Interviewer: A lone arginine stands out on an otherwise uncharged patch of our target, a PTS sugar transporter from Brevibacterium.

The target sequence is: MDKAEQIVAGLGGADNIEDIEACITRLRVEITDGSQVDEAALKAAGAFGVVSQGEIVQVVVGPEADILVDDIKDLLP

The starting binder is a nanobody: QVQLVESGGGLVQPGGSLRLSCVASGFTFGSSVVNWFRQAPGKEREFVAGVDLSFNIAYYADSVKGRFTVSRDDAKNTVYLQMNSLKPEDTGVYYCKRDDEYGEYELWGQGTQVTVSS

A model of the two together, with the target as the first chain:
Amino acid sequence: MDKAEQIVAGLGGADNIEDIEACITRLRVEITDGSQVDEAALKAAGAFGVVSQGEIVQVVVGPEADILVDDIKDLLP
Amino acid sequence: QVQLVESGGGLVQPGGSLRLSCVASGFTFGSSVVNWFRQAPGKEREFVAGVDLSFNIAYYADSVKGRFTVSRDDAKNTVYLQMNSLKPEDTGVYYCKRDDEYGEYELWGQGTQVTVSS
């Protein structure tokens, strides 16, 4: 499973992602159900940190965040 | 005038250490994202390490994990790159790059030369 697929799974699956965008080194993700977010899985996928505030989850992934968001969007309906 | 100034580069033997500094002038880092990049002659610029100052999360390229550490000194408006166990492949010009917290404005330093050689 590649990095984009692992991150989608750690965010609770494609159906749990309302919106995703890159900001510098972060993925800024709008989540439907925060209880499905698996921080340990995200860190195993290469995330350096995860910060949650309500329905917004920010995943620090480093300078290739833009490329990764493009890959993730290809996995979403 | 706003700028970033890198310092601390030099010539060092393999296995040695250097500490690079990135000092902000004309502004404070605040909630910035500060990244270190390097470029060897004839090669593309590559990411080395960085820190998200808002979240206080540091991150590293695989090639430097365990050898390099990013730190900050807010009182001096400085971000550091501590480089230990240096190898010849770490040779290059090291740049710091600052992005504001919204990613709207980026700023690069002029670079500092690091040479790892016997």
């Amino acid at each position: 499973m590649d990095k984009a697929e692992q991150i989608v799974a750690g965010l609770g699956g494609a159906d749990n992602i309302e919106d995703i965008e890159a900001c510098i080194t972060r993925l800024r993700v709008e989540i439907t159900d925060g209880s499905q977010v698996d921080e340990a899985a995200l860190k195993a996928a290469g995330a350096f940190g995860v910060v949650s505030q309500g329905e917004i989850v920010q995943v620090v992934v480093g300078p290739e965040a833009d490329i990764l968001v493009d890959d993730i969007k290809d996995l979403l309906p | 005038q706003v700028q970033l100034v890198e310092s601390g580069g030099g010539l060092v033997q393999p296995g040695g250490s250097l500490r690079l500094s990135c000092v902000a002038s004309g502004f404070t880092f605040g909630s910035s994202v500060v990244n270190w990049f390097r470029q060897a002659p004839g090669k593309e610029r590559e990411f080395v390490a960085g820190v998200d100052l808002s979240f206080n999360i540091a991150y590293y390229a695989d090639s430097v994990k365990g050898r390099f550490t990013v730190s900050r000194d807010d009182a001096k408006n400085t971000v550091y790159l501590q480089m230990n166990s240096l190898k010849p492949e770490d040779t290059g010009v090291y740049y710091c790059k600052r992005d504001d917290e919204y990613g709207e404005y980026e700023l690069w330093g002029q670079g500092t030369q690091v040479t790892v050689s016997s």

How do they meet?

Designer: Every structure and outcome here comes from prediction rather than measurement, and numbering runs sequentially along each chain, with no antibody scheme. That arginine, Arg26, forms a salt bridge with Asp52 in the binder's CDR2. From the same loop, Phe55, Ile57 and Tyr59 cover target strands carrying Phe48, Val51 and Val60. The binder's Val33 in CDR1 and Asp99 in CDR3 meet the target loop residue Ile24, while framework Phe47 rests on target Pro63.

Interviewer: Take that as the baseline. Binder Phe55 touches target Arg26, Val51, Gln58 and Val60, and Ile57 touches Phe48, Gly49 and Val60. What happens with Phe55Ser and Ile57Lys?

Designer: Predicted affinity falls sharply, and no reliable binding pose emerges. A small polar group and a charge probably make poor cover for these hydrophobic strands.

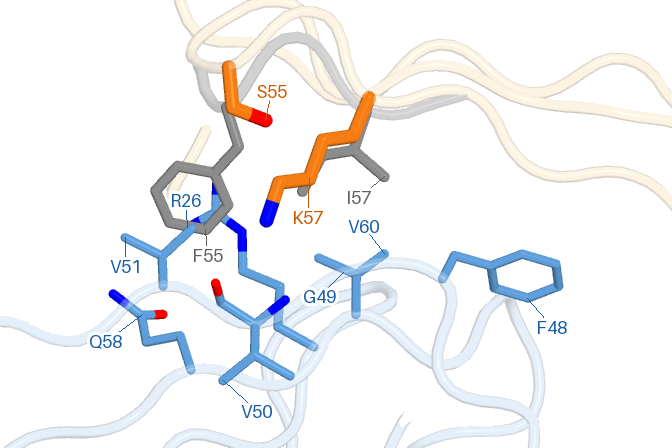
Phe55Ser and Ile57Lys are overlaid on the earlier pose, with old side chains gray, new ones orange, and target residues including Arg26, Phe48 and Val60 blue. Only one of the repeated predictions is pictured each time, with dashes for its possible hydrogen bonds; the text goes by what most predictions agree on, which may be fewer bonds.

Interviewer: Asp52Ala replaces the partner of target Arg26, and Phe55Tyr adds a hydroxyl to the ring beside it. Weaker or stronger?

Designer: Weaker, most likely, and the modelled pose is uncertain. Losing the salt bridge is a plausible cause, though the hydroxyl could contribute.

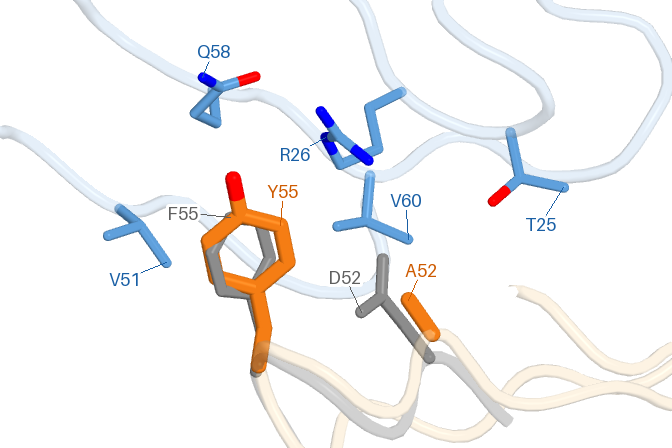
Asp52Ala and Phe55Tyr appear with target Arg26, Val51 and Gln58.

Interviewer: Phe55Leu and Ile57Gly change two binder residues resting on target Val60. Is this design predicted to bind more strongly?

Designer: No, it appears to bind more weakly, with no dependable placement. Glycine leaves no side chain to cover the strands and may also loosen the loop.

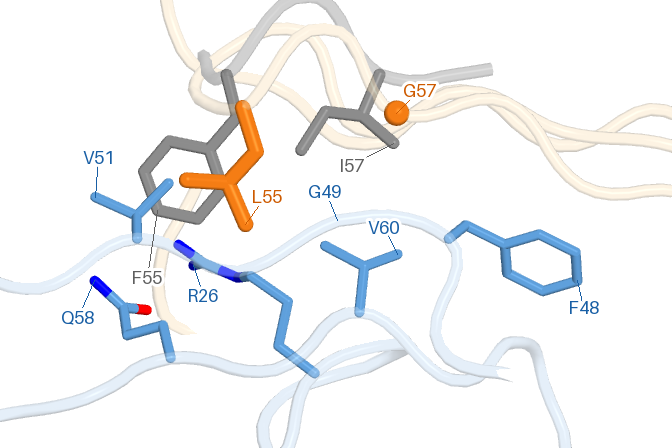
Phe55Leu and Ile57Gly are shown by target Phe48, Val51 and Val60.

Interviewer: Now Phe55Leu comes with Tyr59Leu, whose tyrosine lies against target Thr25, Phe48, Val60 and Gly62. Does the pair damage the interface?

Designer: No, predicted binding benefits greatly, and this becomes the baseline. Leu55 keeps target Arg26 and Val51, while Leu59 keeps Thr25, Phe48 and Val60. The leucines touch less but may fit more comfortably than the rings. Neither can take sole credit.

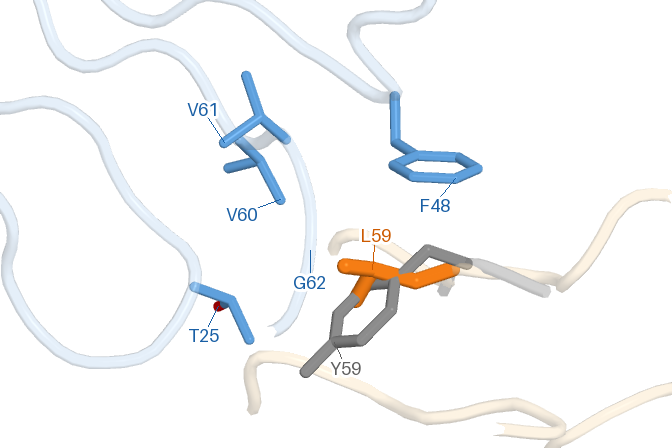
Tyr59Leu appears with target Thr25, Phe48 and Val60.

Interviewer: Binder Asp52 still pairs with target Arg26, and Ile57 covers Phe48, Gly49 and Val60. Describe the effect of Asp52Tyr with Ile57Phe.

Designer: Predicted affinity drops steeply. Tyr52 hydrogen-bonds to target Thr25 and leans on Arg26 and Val60, but the salt bridge is gone, and Phe57 keeps only Phe48. The binder shifts, so its framework Phe37 and Phe47 meet target Ile24 in place of Val33 and Asp99. The added bulk probably forces a poorer fit.

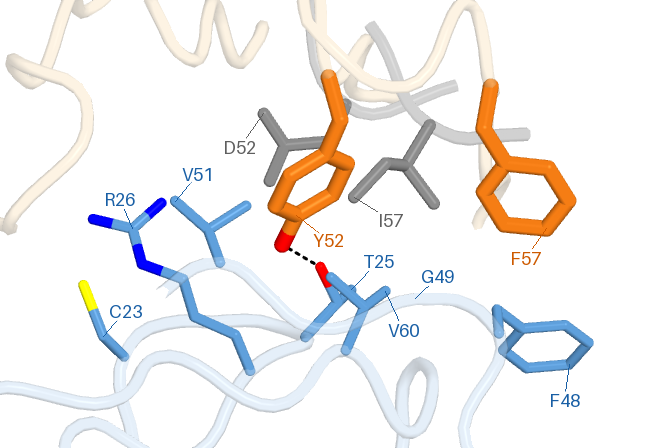
Asp52Tyr and Ile57Phe are drawn with target Thr25, Arg26 and Phe48.

Interviewer: In CDR3, Asp99 rests on target Ile24, and Gly103 grazes Cys23 and Ile24. Would Asp99Met with Gly103Tyr be weaker or stronger?

Designer: Much weaker, by prediction. Without a trustworthy pose, I can only suggest that the larger side chains crowd or reshape the loop.

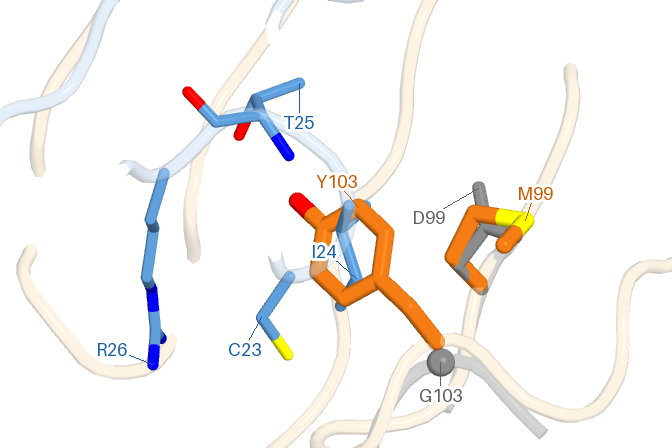
Asp99Met and Gly103Tyr are overlaid on the earlier pose near target Cys23 and Ile24.

Interviewer: Binder Leu55 contacts target Arg26 and Val51, while Ala58 just brushes Phe48. Are Leu55Glu and Ala58Pro predicted to strengthen binding?

Designer: No, it appears far weaker. Glu55 retains only target Val51 and makes no salt bridge with Arg26, so a nearby opposite charge guarantees nothing. Pro58 still brushes Phe48, but might strain the binder's backbone.

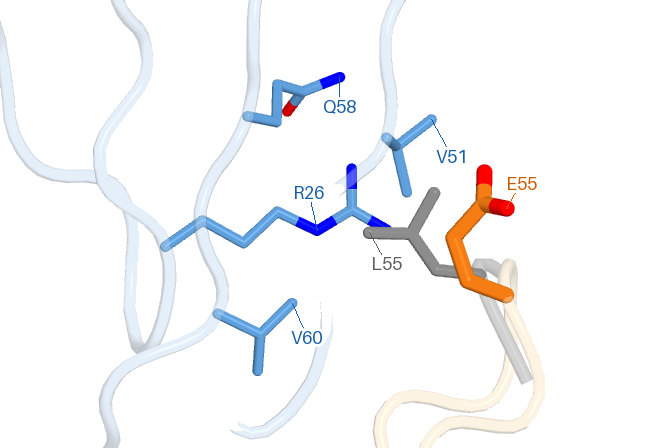
Leu55Glu is shown beside target Arg26 and Val51.

Interviewer: Val33 in CDR1 sits against target Ile24. Does Val33Phe harm the interface?

Designer: No, binding is expected to benefit, and Phe33 joins the baseline. The ring keeps target Ile24 and reaches Cys23 and Arg26, while binder Leu55 picks up Gln58. Phenylalanine seems to fill space that valine leaves open.

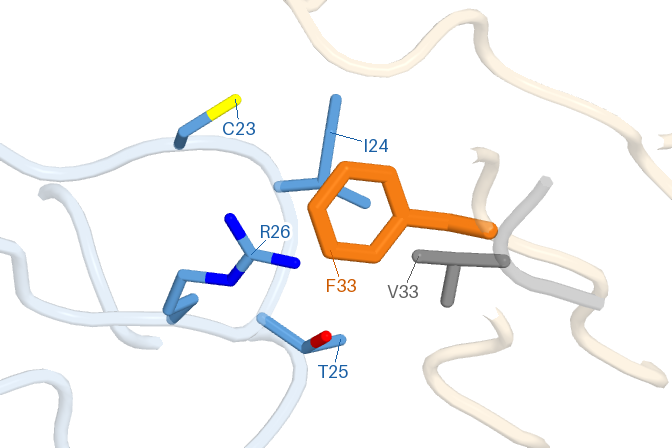
Val33Phe appears with target Cys23, Ile24 and Arg26.

Interviewer: Leu55 now touches target Arg26, Val51 and Gln58. What does Leu55Val do?

Designer: Predicted affinity falls. Val55 only skims target Arg26, Val51 and Val60, and binder Ile57 loses Gly49. Binder Ser54 gains a hydrogen bond to Arg26, but that apparently cannot make up for valine's shorter reach.

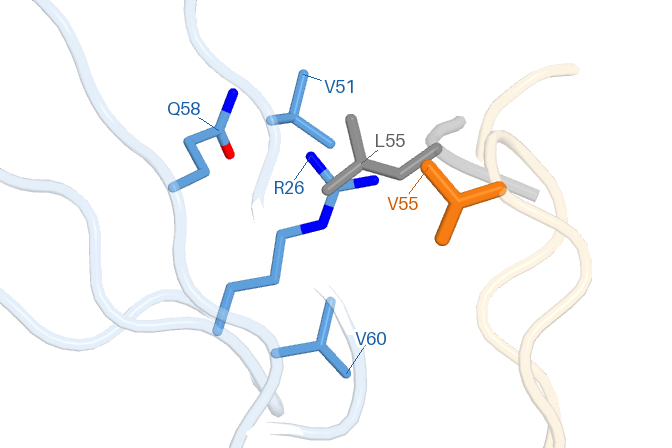
Leu55Val is drawn with target Arg26, Val51 and Val60.

Interviewer: Ser32 in CDR1 has no steady target contact, and Asp99 lies on target Ile24. Is Ser32Asn with Asp99Asn weaker or stronger?

Designer: Probably neither. The predictions are roughly equal, so the baseline stays. Asn32 finds no lasting partner and Asn99 keeps Ile24, suggesting that this contact does not need a charge.

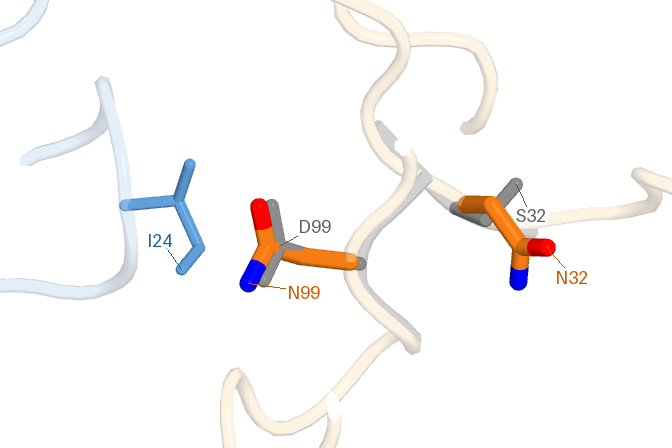
Ser32Asn and Asp99Asn are shown with target Ile24.

Interviewer: Asn35 in CDR1 hardly reaches target Ile24 and Thr25, while Leu59 covers Thr25, Phe48 and Val60. Is Asn35Phe with Leu59Met predicted to bind more strongly?

Designer: No, it appears weaker. Phe35 settles against Ile24 and Thr25, and Met59 keeps leucine's partners. However, binder Phe33 loses target Cys23, and Leu55 loses Gln58. New packing in one place may disturb it elsewhere.

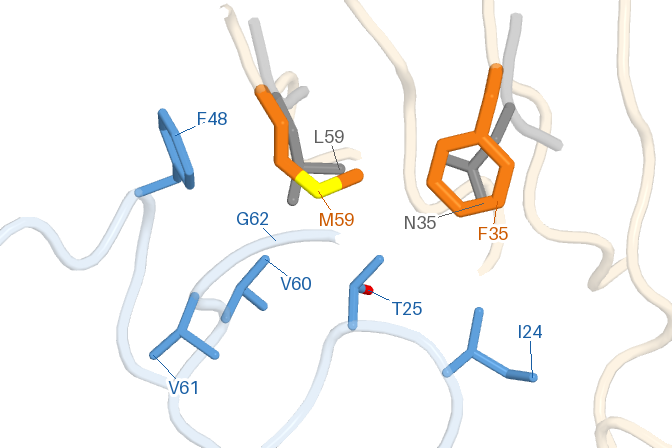
Asn35Phe and Leu59Met appear with target Ile24, Thr25 and Phe48.

Interviewer: Ile57 lies over target Phe48, Gly49 and Val60. Does Ile57Val damage that interface?

Designer: No, predicted binding holds, though the baseline keeps isoleucine. Valine reaches the same residues, so a slightly smaller branched side chain seems sufficient.

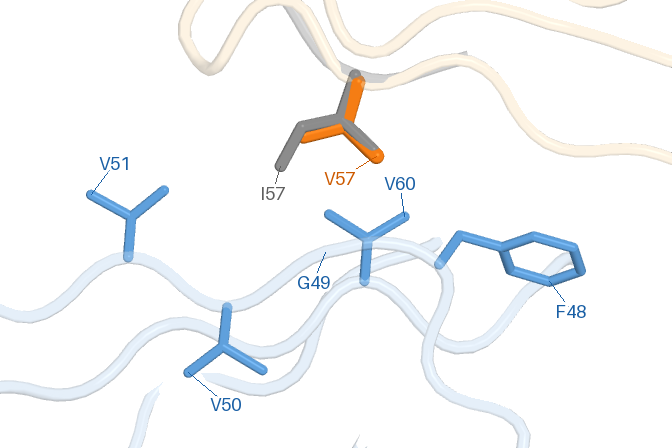
Ile57Val is shown against target Phe48, Gly49 and Val60.

Interviewer: Leu55Val returns beside target Arg26, Val51 and Gln58, now with Gly103Val, whose glycine grazes Cys23 and Ile24. How does affinity respond?

Designer: Predicted affinity falls a long way. Val55 keeps only target Val51, and Val103 has no stable contact. Binder Ser54 hydrogen-bonds to Arg26, and binder Glu101 gains a salt bridge to it and touches Cys23. Lost leucine packing and a rearranged CDR3 may outweigh those gains.

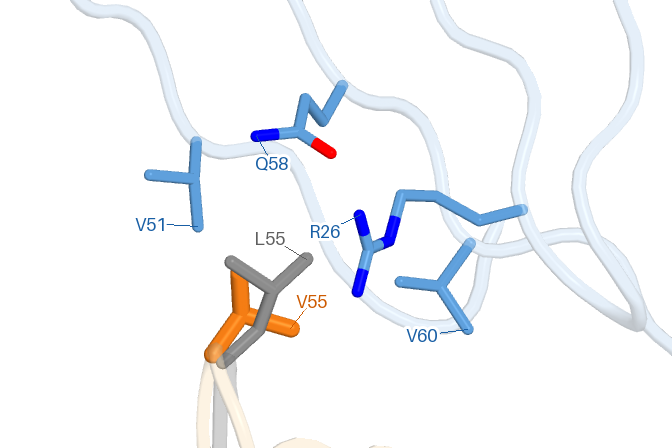
Leu55Val appears beside target Arg26, Val51 and Gln58.

Interviewer: In CDR2, Ser54 lightly touches target Arg26, as Ala58 does Phe48. Would Ser54Thr with Ala58Tyr be weaker or stronger?

Designer: Stronger, the prediction says, and both replacements enter the baseline. Each still only grazes the same target residue, so the contacts do not explain the gain.

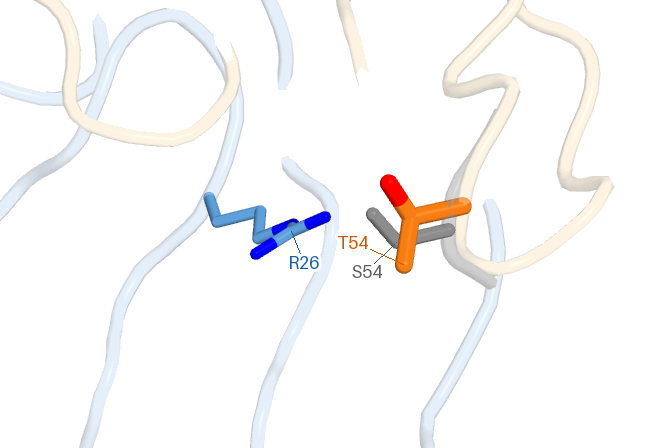
Ser54Thr is drawn with target Arg26.

Interviewer: In this baseline, Leu55 meets target Arg26 and Val51, and Ile57 meets Phe48, Gly49 and Val60. Are Leu55Phe and Ile57Phe predicted to tighten binding?

Designer: No, it appears far weaker, with no convincing pose. The starting design accommodates Phe55, so I suspect crowding at binder position 57 or between the rings, although this pair cannot settle that.

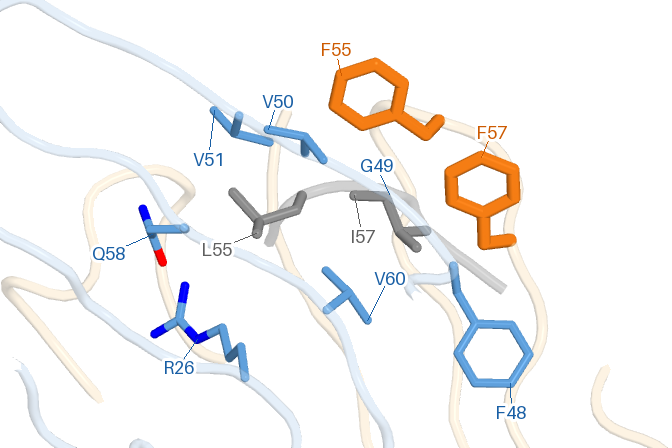
Leu55Phe and Ile57Phe are shown with target Arg26, Phe48 and Val51.

Interviewer: Asp52 bridges to target Arg26, and Leu59 rests on Thr25, Phe48 and Val60. Do Asp52Leu and Leu59Phe hurt the interface?

Designer: Yes, predicted binding suffers badly, and the binder cannot be placed with confidence. Leucine cannot balance the arginine's charge, and a ring at position 59 may fit less well.

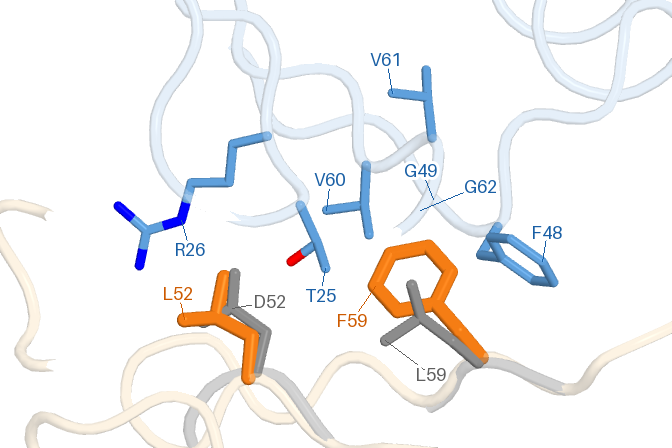
Asp52Leu and Leu59Phe are overlaid on the earlier pose near target Arg26, Phe48 and Val60.

Interviewer: Describe the effect of Ile57Trp alone, where isoleucine covers target Phe48, Gly49 and Val60.

Designer: Predicted affinity falls sharply. Yet Trp57 keeps those partners, adds target Val51 and hydrogen-bonds to the backbone of Phe48. The contacts do not account for the loss, though such a large ring may fit only with strain.

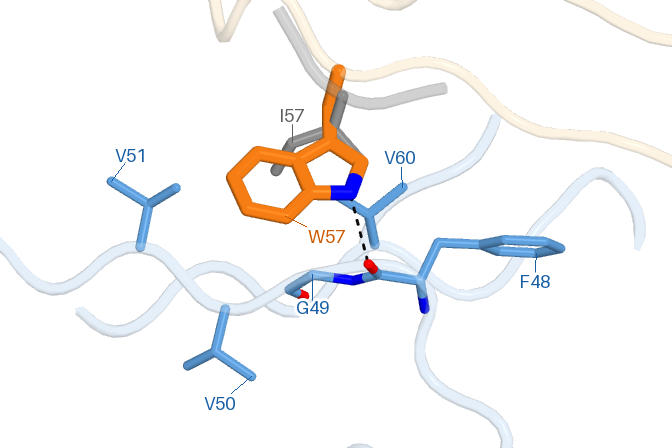
Ile57Trp appears with target Phe48, Gly49, Val51 and Val60.

Interviewer: Leu55Tyr changes the residue on target Arg26 and Val51, and Ile57Thr the one on Phe48, Gly49 and Val60. Weaker or stronger?

Designer: It is expected to be weaker. Tyr55 adds target Gln58 and binder Thr54 hydrogen-bonds to Arg26, but Thr57 loses Gly49. Since similarly sized valine is tolerated at 57, threonine's polarity may be the cost, though the ring at 55 could share the blame.

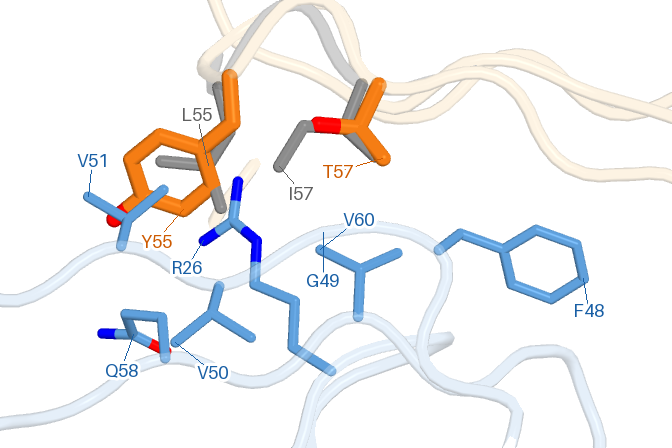
Leu55Tyr and Ile57Thr are drawn with target Arg26, Phe48, Gly49 and Gln58.

Interviewer: Which design comes out best overall?

Designer: The one carrying Val33Phe, Ser54Thr, Phe55Leu, Ala58Tyr and Tyr59Leu. It is predicted to bind far better than the start, with a confidently modelled interface.

Its sequence is: QVQLVESGGGLVQPGGSLRLSCVASGFTFGSSFVNWFRQAPGKEREFVAGVDLTLNIYLYADSVKGRFTVSRDDAKNTVYLQMNSLKPEDTGVYYCKRDDEYGEYELWGQGTQVTVSS

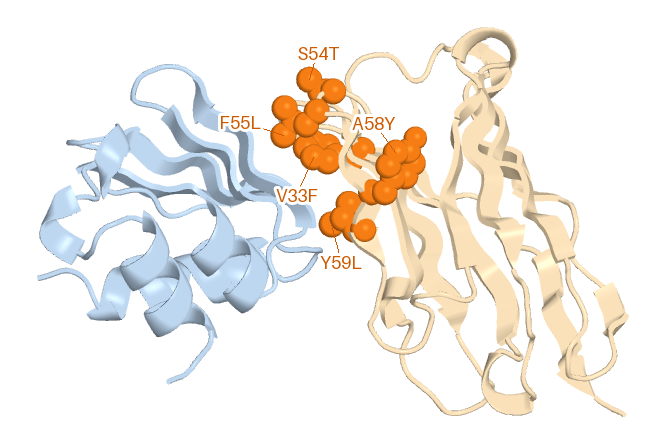
The whole final complex shows the target in pale blue and the binder in pale orange, with side chains that differ from the start as orange spheres.

Interviewer: What does this target want from a binder?

Designer: The predictions favor medium-sized aliphatic side chains across its strands: leucine at binder position 55 against target Arg26 and Val51, isoleucine or valine at 57 over Phe48, Gly49 and Val60, and leucine at 59 on Thr25, Phe48 and Val60. They also favor keeping binder Asp52 paired with Arg26, although every design that loses it carries another replacement too.

A ring is favored at binder position 33, spanning target Cys23, Ile24 and Arg26. Binder Phe47 remains on Pro63, and aspartate or asparagine at 99 serves against Ile24. Thr54 and Tyr58 help as a pair, for unclear reasons.

The predictions disfavor shortening Leu55, along with designs that put a ring, a charge, a polar group or glycine at 57, or enlarge Gly103, though much of that evidence comes from paired replacements. Extra contacts alone do not promise better predicted binding here, and the fit of each side chain seems to matter more.